# Shaping an antibody against an HPt domain-containing protein

The starting design is an antibody Fv whose heavy-chain CDR-H3 loop lies across a helical surface of its target, an HPt domain-containing protein from unclassified Bacteroidota. All structures and binding outcomes here come from computation, not experiment.

Target sequence: MSTQEPKPYNLKKLSGFLGDDPQQVVEMIGLFLETIPPELVLLKENAARGCFDEVATIAHRIKPSLDVFDLQQAMKVIRTLELFSKDGATQREVPALVEELTVTLQYALKIMADELRH

Starting design: VH: EVQLVESGGGLVQPGGSLRLSCVASGLTLSGYAMSWVRQAPGKGLEWVSAIRAAGGTTYYSDSVKGRFTISRDSSMNTLYLQMDSLRVEDTAVYFCAREEFFPSDGVLGVINVPVYWGQGTLVTVSS VL: QSVVTQPPSVSAAPGQKVTISCSGGSFDSRYTAVSWYQQLPGTAPKLLIYDNNKRESGIPDRFSGSKSGTSATLDITGLQTGDEADYYCGTRGLNGPRWVFGGGTKLTVL

Predicted starting complex, target first:
Amino acid sequence: MSTQEPKPYNLKKLSGFLGDDPQQVVEMIGLFLETIPPELVLLKENAARGCFDEVATIAHRIKPSLDVFDLQQAMKVIRTLELFSKDGATQREVPALVEELTVTLQYALKIMADELRH
Amino acid sequence: EVQLVESGGGLVQPGGSLRLSCVASGLTLSGYAMSWVRQAPGKGLEWVSAIRAAGGTTYYSDSVKGRFTISRDSSMNTLYLQMDSLRVEDTAVYFCAREEFFPSDGVLGVINVPVYWGQGTLVTVSS
Amino acid sequence: QSVVTQPPSVSAAPGQKVTISCSGGSFDSRYTAVSWYQQLPGTAPKLLIYDNNKRESGIPDRFSGSKSGTSATLDITGLQTGDEADYYCGTRGLNGPRWVFGGGTKLTVL
Repeated sequence: MSTQEPKPYNLKKLSGFLGDDPQQVVEMIGLFLETIPPELVLLKENAARGCFDEVATIAHRIKPSLDVFDLQQAMKVIRTLELFSKDGATQREVPALVEELTVTLQYALKIMADELRH
Repeated sequence: EVQLVESGGGLVQPGGSLRLSCVASGLTLSGYAMSWVRQAPGKGLEWVSAIRAAGGTTYYSDSVKGRFTISRDSSMNTLYLQMDSLRVEDTAVYFCAREEFFPSDGVLGVINVPVYWGQGTLVTVSS
Repeated sequence: QSVVTQPPSVSAAPGQKVTISCSGGSFDSRYTAVSWYQQLPGTAPKLLIYDNNKRESGIPDRFSGSKSGTSATLDITGLQTGDEADYYCGTRGLNGPRWVFGGGTKLTVL
């Protein structure tokens, strides 16, 4: 770890939920790394098409995974995204929120992947 | 030492069955997607089947769907391929491979790529 | 969708540069990443390049990759007789580990 900034996630909550079993923690990281990137693609596509009900559905679906990894910045963005997707007065903000969520999560995903390799 | 070792290949008649195994040492299969890739004599690589990093979701090429079954041992270091209703065109060396996660510059941010491969096991389907 | 095309063979002399091409309709997507594999005779494939242009650990910098439009290339400089092998490009599906490989290119070092 060459950076002095804190990681965008932490494993304390997940480890506690899994009884401090390192193998189950690795499995959950693998699941996260395999499943979240396609969900971000779906969010971007649906936001671009104006399918805001589907954006809200996807945001709701992935939110527990973000919480378990204690992804605090991403949690702030996804809560706003879900709320704004459900309200016609705020739907014009949705594409920007999806982009912000994507950038935030892609950074976390890259750090997780790099740490699994090293 | 990191190794994947396939076994269970051999000579079988058309319509027969074989079960391939892939045993890992020095690395864990838990948390990583696994694939079977085959190579017919003198031909290129052909993806056959895969299983997701976690859970039980499986994927098959159209050429083997309904005839082959991929599975993972509950002990989590062995991958299997059950091959039923074998055909002459299934003759090939069968490799198992484990994907690795890489940081990516693309829109996904993370990609998966097969990195660890076994040396393969030969399946010959002939009368 | 599932067609990835490579020339069947290329050749060059020791010390020279060779370029191996690979094309696929899906390569023009922002979501597609191309990987390259070397397969020496009688051995398993070995990863050279991932994410279009990144070298795997331990791969010399005389191997490089790129992707533009529907085309990807693998460049090998300073050719050695030990580079004589089959080379494959490949991509992974977005929703799950579905892989598509090119037909392979046999490199002969003359």

Numbering runs sequentially along each chain. Heavy-chain F101 and V110 cover a nonpolar patch around target L33 and A113. Heavy-chain E100 and light-chain E56 form salt bridges with target R117, and light-chain R92 forms one with target E34. Each step is compared with the parent sequence, the best design up to that point.

## Step 1

Q: What does heavy-chain S30V with light-chain R92V do?

A: The pair is predicted to be beneficial and enters the parent sequence. In CDR-H1, heavy-chain S30 hydrogen bonds to target E27, whereas valine rests against Q23 and E27. In CDR-L3, light-chain V92 gives up the salt bridge to target E34. Meanwhile, heavy-chain Y32 gains a hydrogen bond to the target's L116 backbone. Added packing may outweigh the lost polar contacts, but neither change can be credited alone.

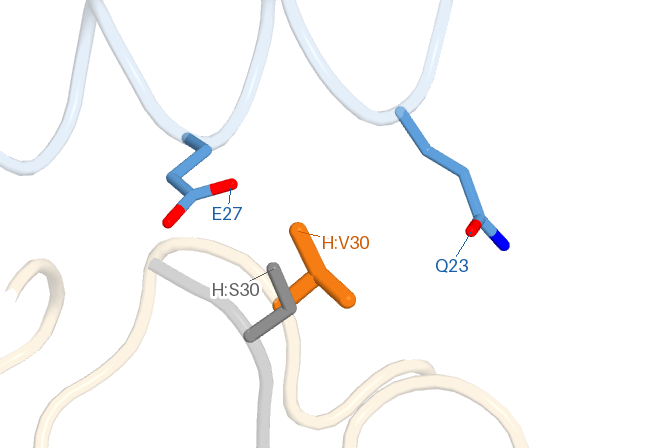
Heavy-chain S30V near target Q23 and E27, with the old side chain gray, the new one orange and target residues blue. Only one of the repeated predictions is pictured each time, with dashes for its possible hydrogen bonds; the text follows the consensus of the predictions, so the two can differ.

## Step 2

Q: How does heavy-chain Y32F, in CDR-H1, fare?

A: It is predicted to be neutral, so the parent sequence stands. Removing the hydroxyl ends the hydrogen bond to target L116, but the ring packs against that leucine, perhaps an even trade.

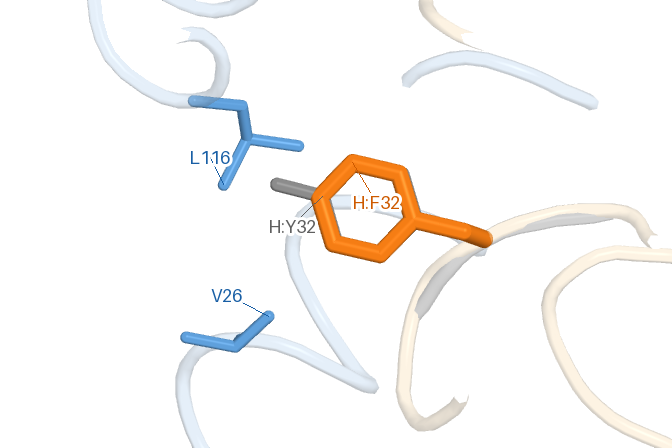
Heavy-chain Y32F with target V26 and L116.

## Step 3

Q: What follows from heavy-chain A54P, in CDR-H2?

A: The change is predicted to be deleterious and is dropped. Alanine sits against target E27 and L31, while the proline variant cannot be placed reliably. Proline's rigid ring may not suit the backbone here.

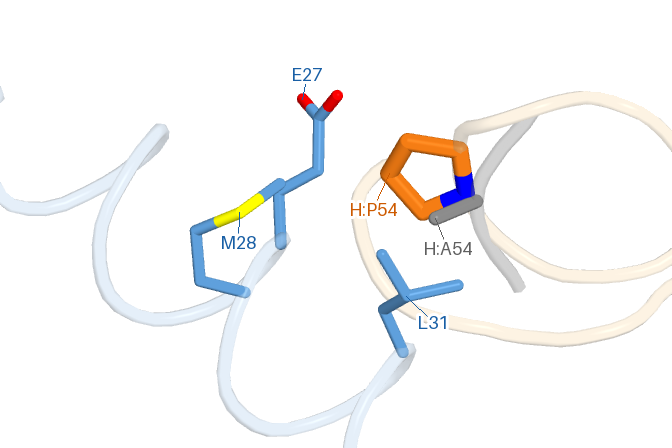
Heavy-chain A54P with target E27, M28 and L31.

## Step 4

Q: What is the effect of heavy-chain F101I, in CDR-H3?

A: Predicted to be strongly beneficial, it joins the parent sequence. Phenylalanine touches target G30, L33, E34, A113 and L116; isoleucine keeps only L33 and E34. Farther along the loop, heavy-chain P103 gains packing on target D114, D105 a salt bridge to target K110, and G106 a backbone hydrogen bond to target Q106. Heavy-chain V30 and Y32 lose their contacts. The smaller hydrophobic side chain plausibly lets CDR-H3 settle more closely.

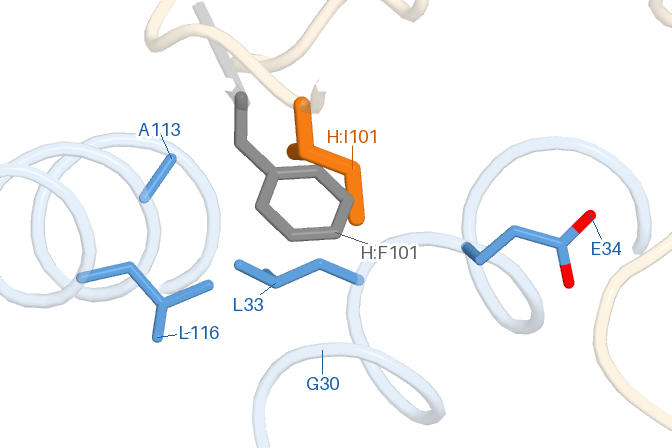
Heavy-chain F101I with target G30, L33, E34, A113 and L116.

## Step 5

Q: What happens with heavy-chain G109S, also in CDR-H3?

A: The prediction is strongly deleterious, and glycine stays. It only grazes target Q106, L109 and K110, yet serine leaves the binding arrangement uncertain. The loop may need glycine's small size or backbone freedom.

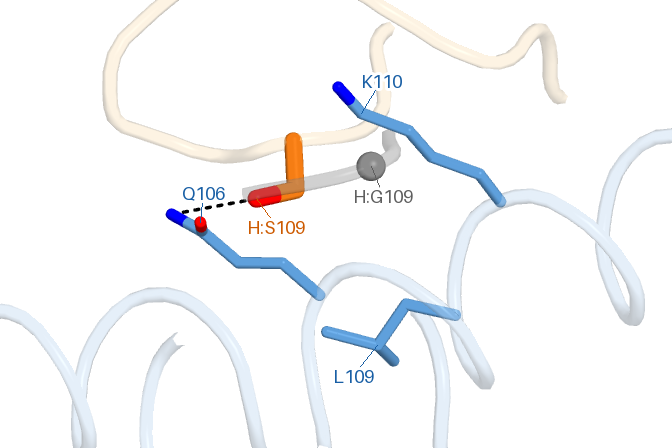
Heavy-chain G109S with target Q106, L109 and K110.

## Step 6

Q: What about heavy-chain G109N with light-chain E56Q, in CDR-L2?

A: These are predicted to be strongly deleterious and are discarded. No dependable pose emerges. Glutamine lacks the charge that light-chain E56 offers target R117, but replacing the glycine could suffice, as step 5 suggests.

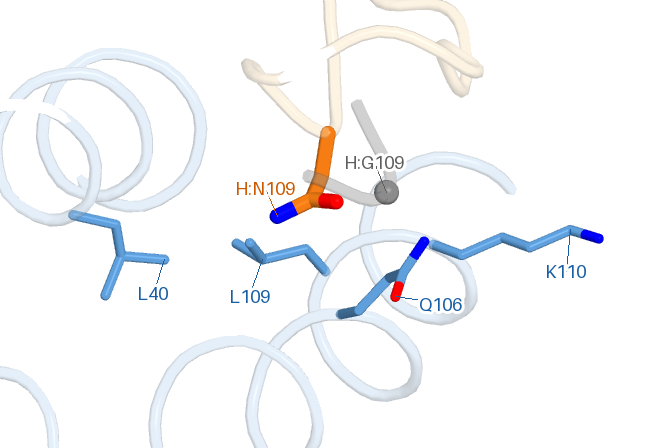
Heavy-chain G109N with target L40, Q106, L109 and K110.

## Step 7

Q: How does heavy-chain E99N, in CDR-H3, fare with light-chain P97V, in CDR-L3?

A: The combination is predicted to be deleterious, leaving the parent sequence unchanged. Neither position touches the target consistently before or after, so contacts do not explain the result.

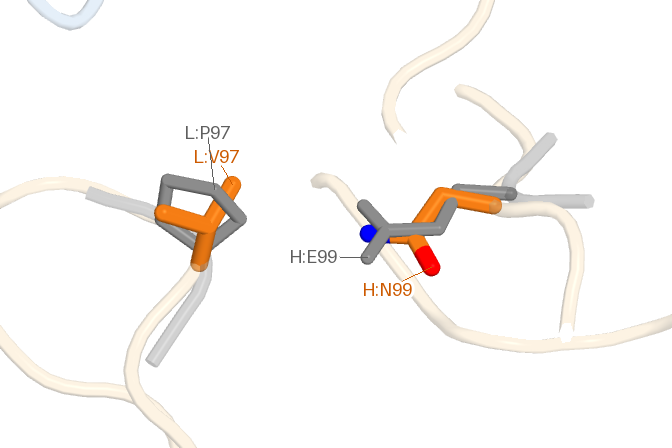
Light-chain P97V and heavy-chain E99N, with no target residue near enough to draw.

## Step 8

Q: What comes of heavy-chain A53P with light-chain Y31E?

A: Both are carried forward, as the pair is predicted to be beneficial. In CDR-L1, tyrosine packing against target V41 and K44 gives way to a glutamate salt bridge with K44, and light-chain L94 picks up V41. In CDR-H2, proline still touches target E34 but has no backbone NH to keep alanine's hydrogen bond. Heavy-chain R52 also leaves E34, and light-chain R30 loses a salt bridge to target E99. Charge matching at K44 is a plausible, unisolated reason for the gain.

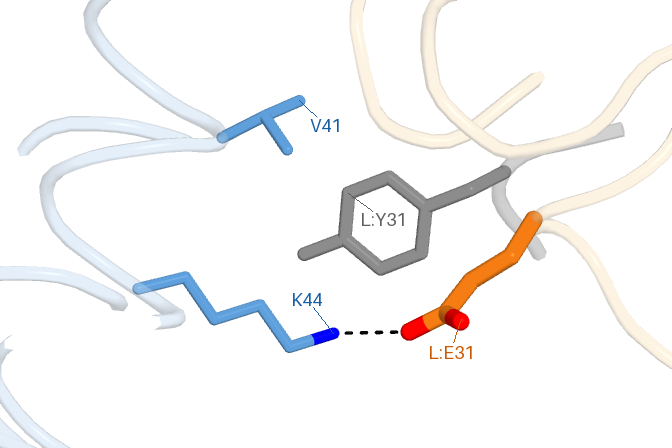
Light-chain Y31E with target V41 and K44.

## Step 9

Q: What does heavy-chain Y32F/E99N do?

A: It is predicted to be strongly deleterious and is not kept. Heavy-chain F32 reaches target L116, which tyrosine no longer does, but light-chain L94 loses target V41. Heavy-chain position 99 still has no stable target contact. Y32F is predicted neutral on an earlier parent sequence, so suspicion leans toward E99N, perhaps through loop shape.

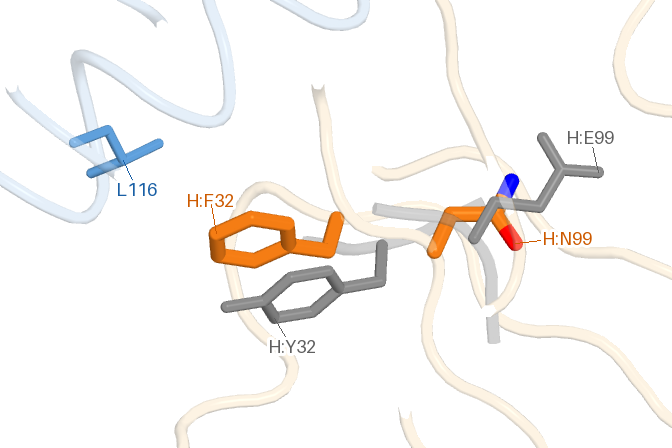
Heavy-chain Y32F/E99N with target L116.

## Step 10

Q: How does heavy-chain E99N/G106S, within CDR-H3, compare?

A: This pair is predicted to be strongly deleterious and is set aside. Serine loses glycine's backbone hydrogen bond to target Q106, while heavy-chain N99 stays out of contact. Heavy-chain V30 and Y32 regain contacts, but I101 loses target E34, P103 loses target A113 and R52 loses target P38. This suggests a shift away from the CDR-H3 grip.

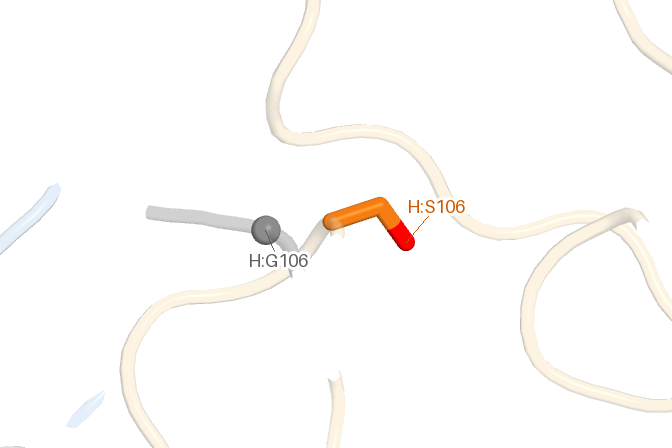
Heavy-chain G106S, with the old binder overlaid on the new pose and no target residue near enough to draw.

## Step 11

Q: What results from heavy-chain V115G, in CDR-H3, with light-chain G96S, in CDR-L3?

A: A strongly deleterious effect is predicted, and neither is retained. The original residues make no lasting target contact, and the variant's placement is uncertain. Any damage is presumably indirect, through loop support.

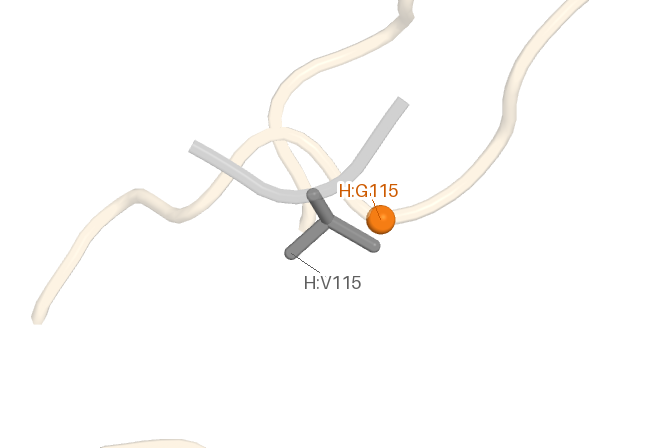
Heavy-chain V115G, with no target residue near enough to draw.

## Step 12

Q: What is the outcome of heavy-chain P53A/G106S?

A: The parent sequence stays, because this is predicted to be strongly deleterious. The restored alanine touches target E34 as proline does, but serine again loses target Q106. Heavy-chain L108 moves from target L40 to Q106, and light-chain L94 leaves target V41, suggesting a displaced CDR-H3 tip.

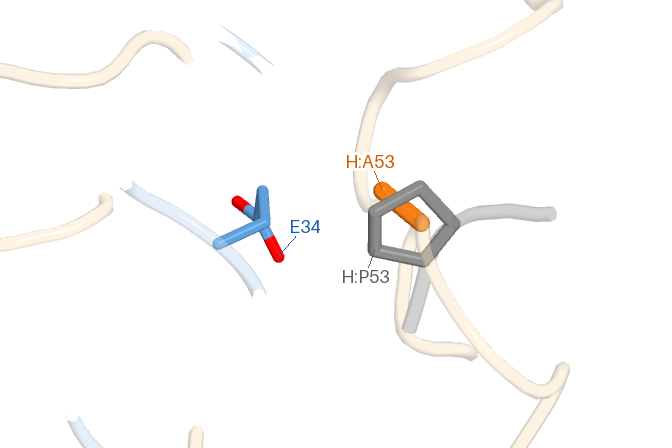
Heavy-chain P53A with target E34.

## Step 13

Q: How does heavy-chain G106S/L108V perform?

A: It is predicted to be strongly deleterious and is rejected. The originals contact target Q106 and L40, respectively; the variant has no trustworthy pose. Valine may be too short to reach L40. G106S recurs in steps with large predicted losses, though never alone.

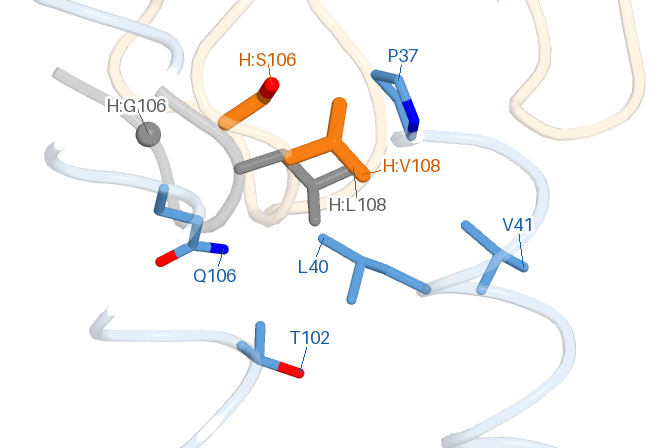
Heavy-chain L108V/G106S with target P37, L40, V41, T102 and Q106.

## Step 14

Q: What does heavy-chain E100G/N112Q, in CDR-H3, bring?

A: The changes are predicted to be strongly deleterious and are dropped. Heavy-chain E100 only brushes target R117, as N112 does target E34, and the variant cannot be positioned with confidence. Such light contacts explain little; altered loop shape is possible.

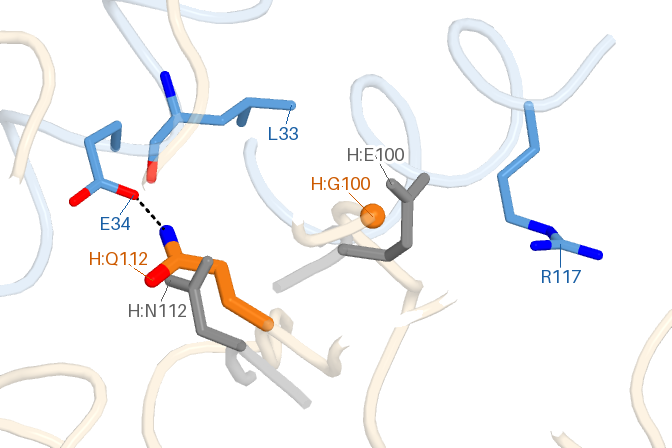
Heavy-chain N112Q/E100G with target L33, E34 and R117.

## The resulting design

The best design comes from step 8 and carries heavy-chain S30V/A53P/F101I and light-chain Y31E/R92V. It is predicted to bind far better than the start, with a confidently modelled interface.

Final design: VH: EVQLVESGGGLVQPGGSLRLSCVASGLTLVGYAMSWVRQAPGKGLEWVSAIRPAGGTTYYSDSVKGRFTISRDSSMNTLYLQMDSLRVEDTAVYFCAREEIFPSDGVLGVINVPVYWGQGTLVTVSS VL: QSVVTQPPSVSAAPGQKVTISCSGGSFDSRETAVSWYQQLPGTAPKLLIYDNNKRESGIPDRFSGSKSGTSATLDITGLQTGDEADYYCGTVGLNGPRWVFGGGTKLTVL

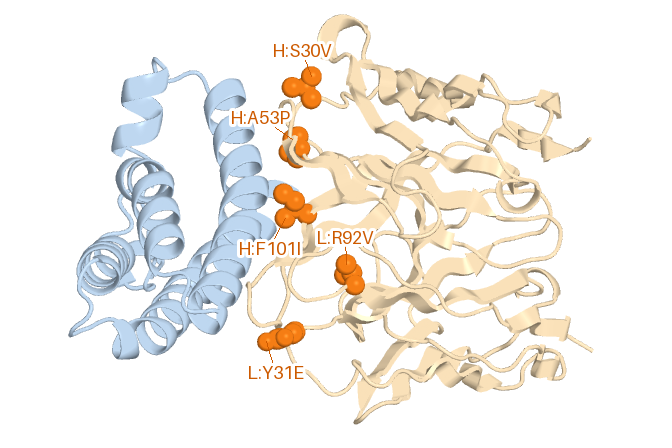
The final complex, with the target pale blue, the binder pale orange and side chains differing from the start as orange spheres.

## What this target wants

The predictions favor a hydrophobic CDR-H3 core: isoleucine over phenylalanine at heavy-chain 101 against target L33 and E34, L108 against target L40, and V110 against target P37 and L109. Heavy-chain F102 and P103 cover the target helix from K110 to R117, while heavy-chain P53 meets target E34 and light-chain L94 meets target V41.

Around that core, the favored design pairs acidic side chains with basic ones: heavy-chain D105 with target K110, light-chain E31 with target K44, and light-chain E56 with target R117.

The predictions argue against replacing heavy-chain G109 or putting proline at heavy-chain 54. On evidence from paired changes only, they also favor keeping heavy-chain G106, whose backbone bonds to target Q106, and heavy-chain E99. Loop residues with little target contact should not be assumed free to change.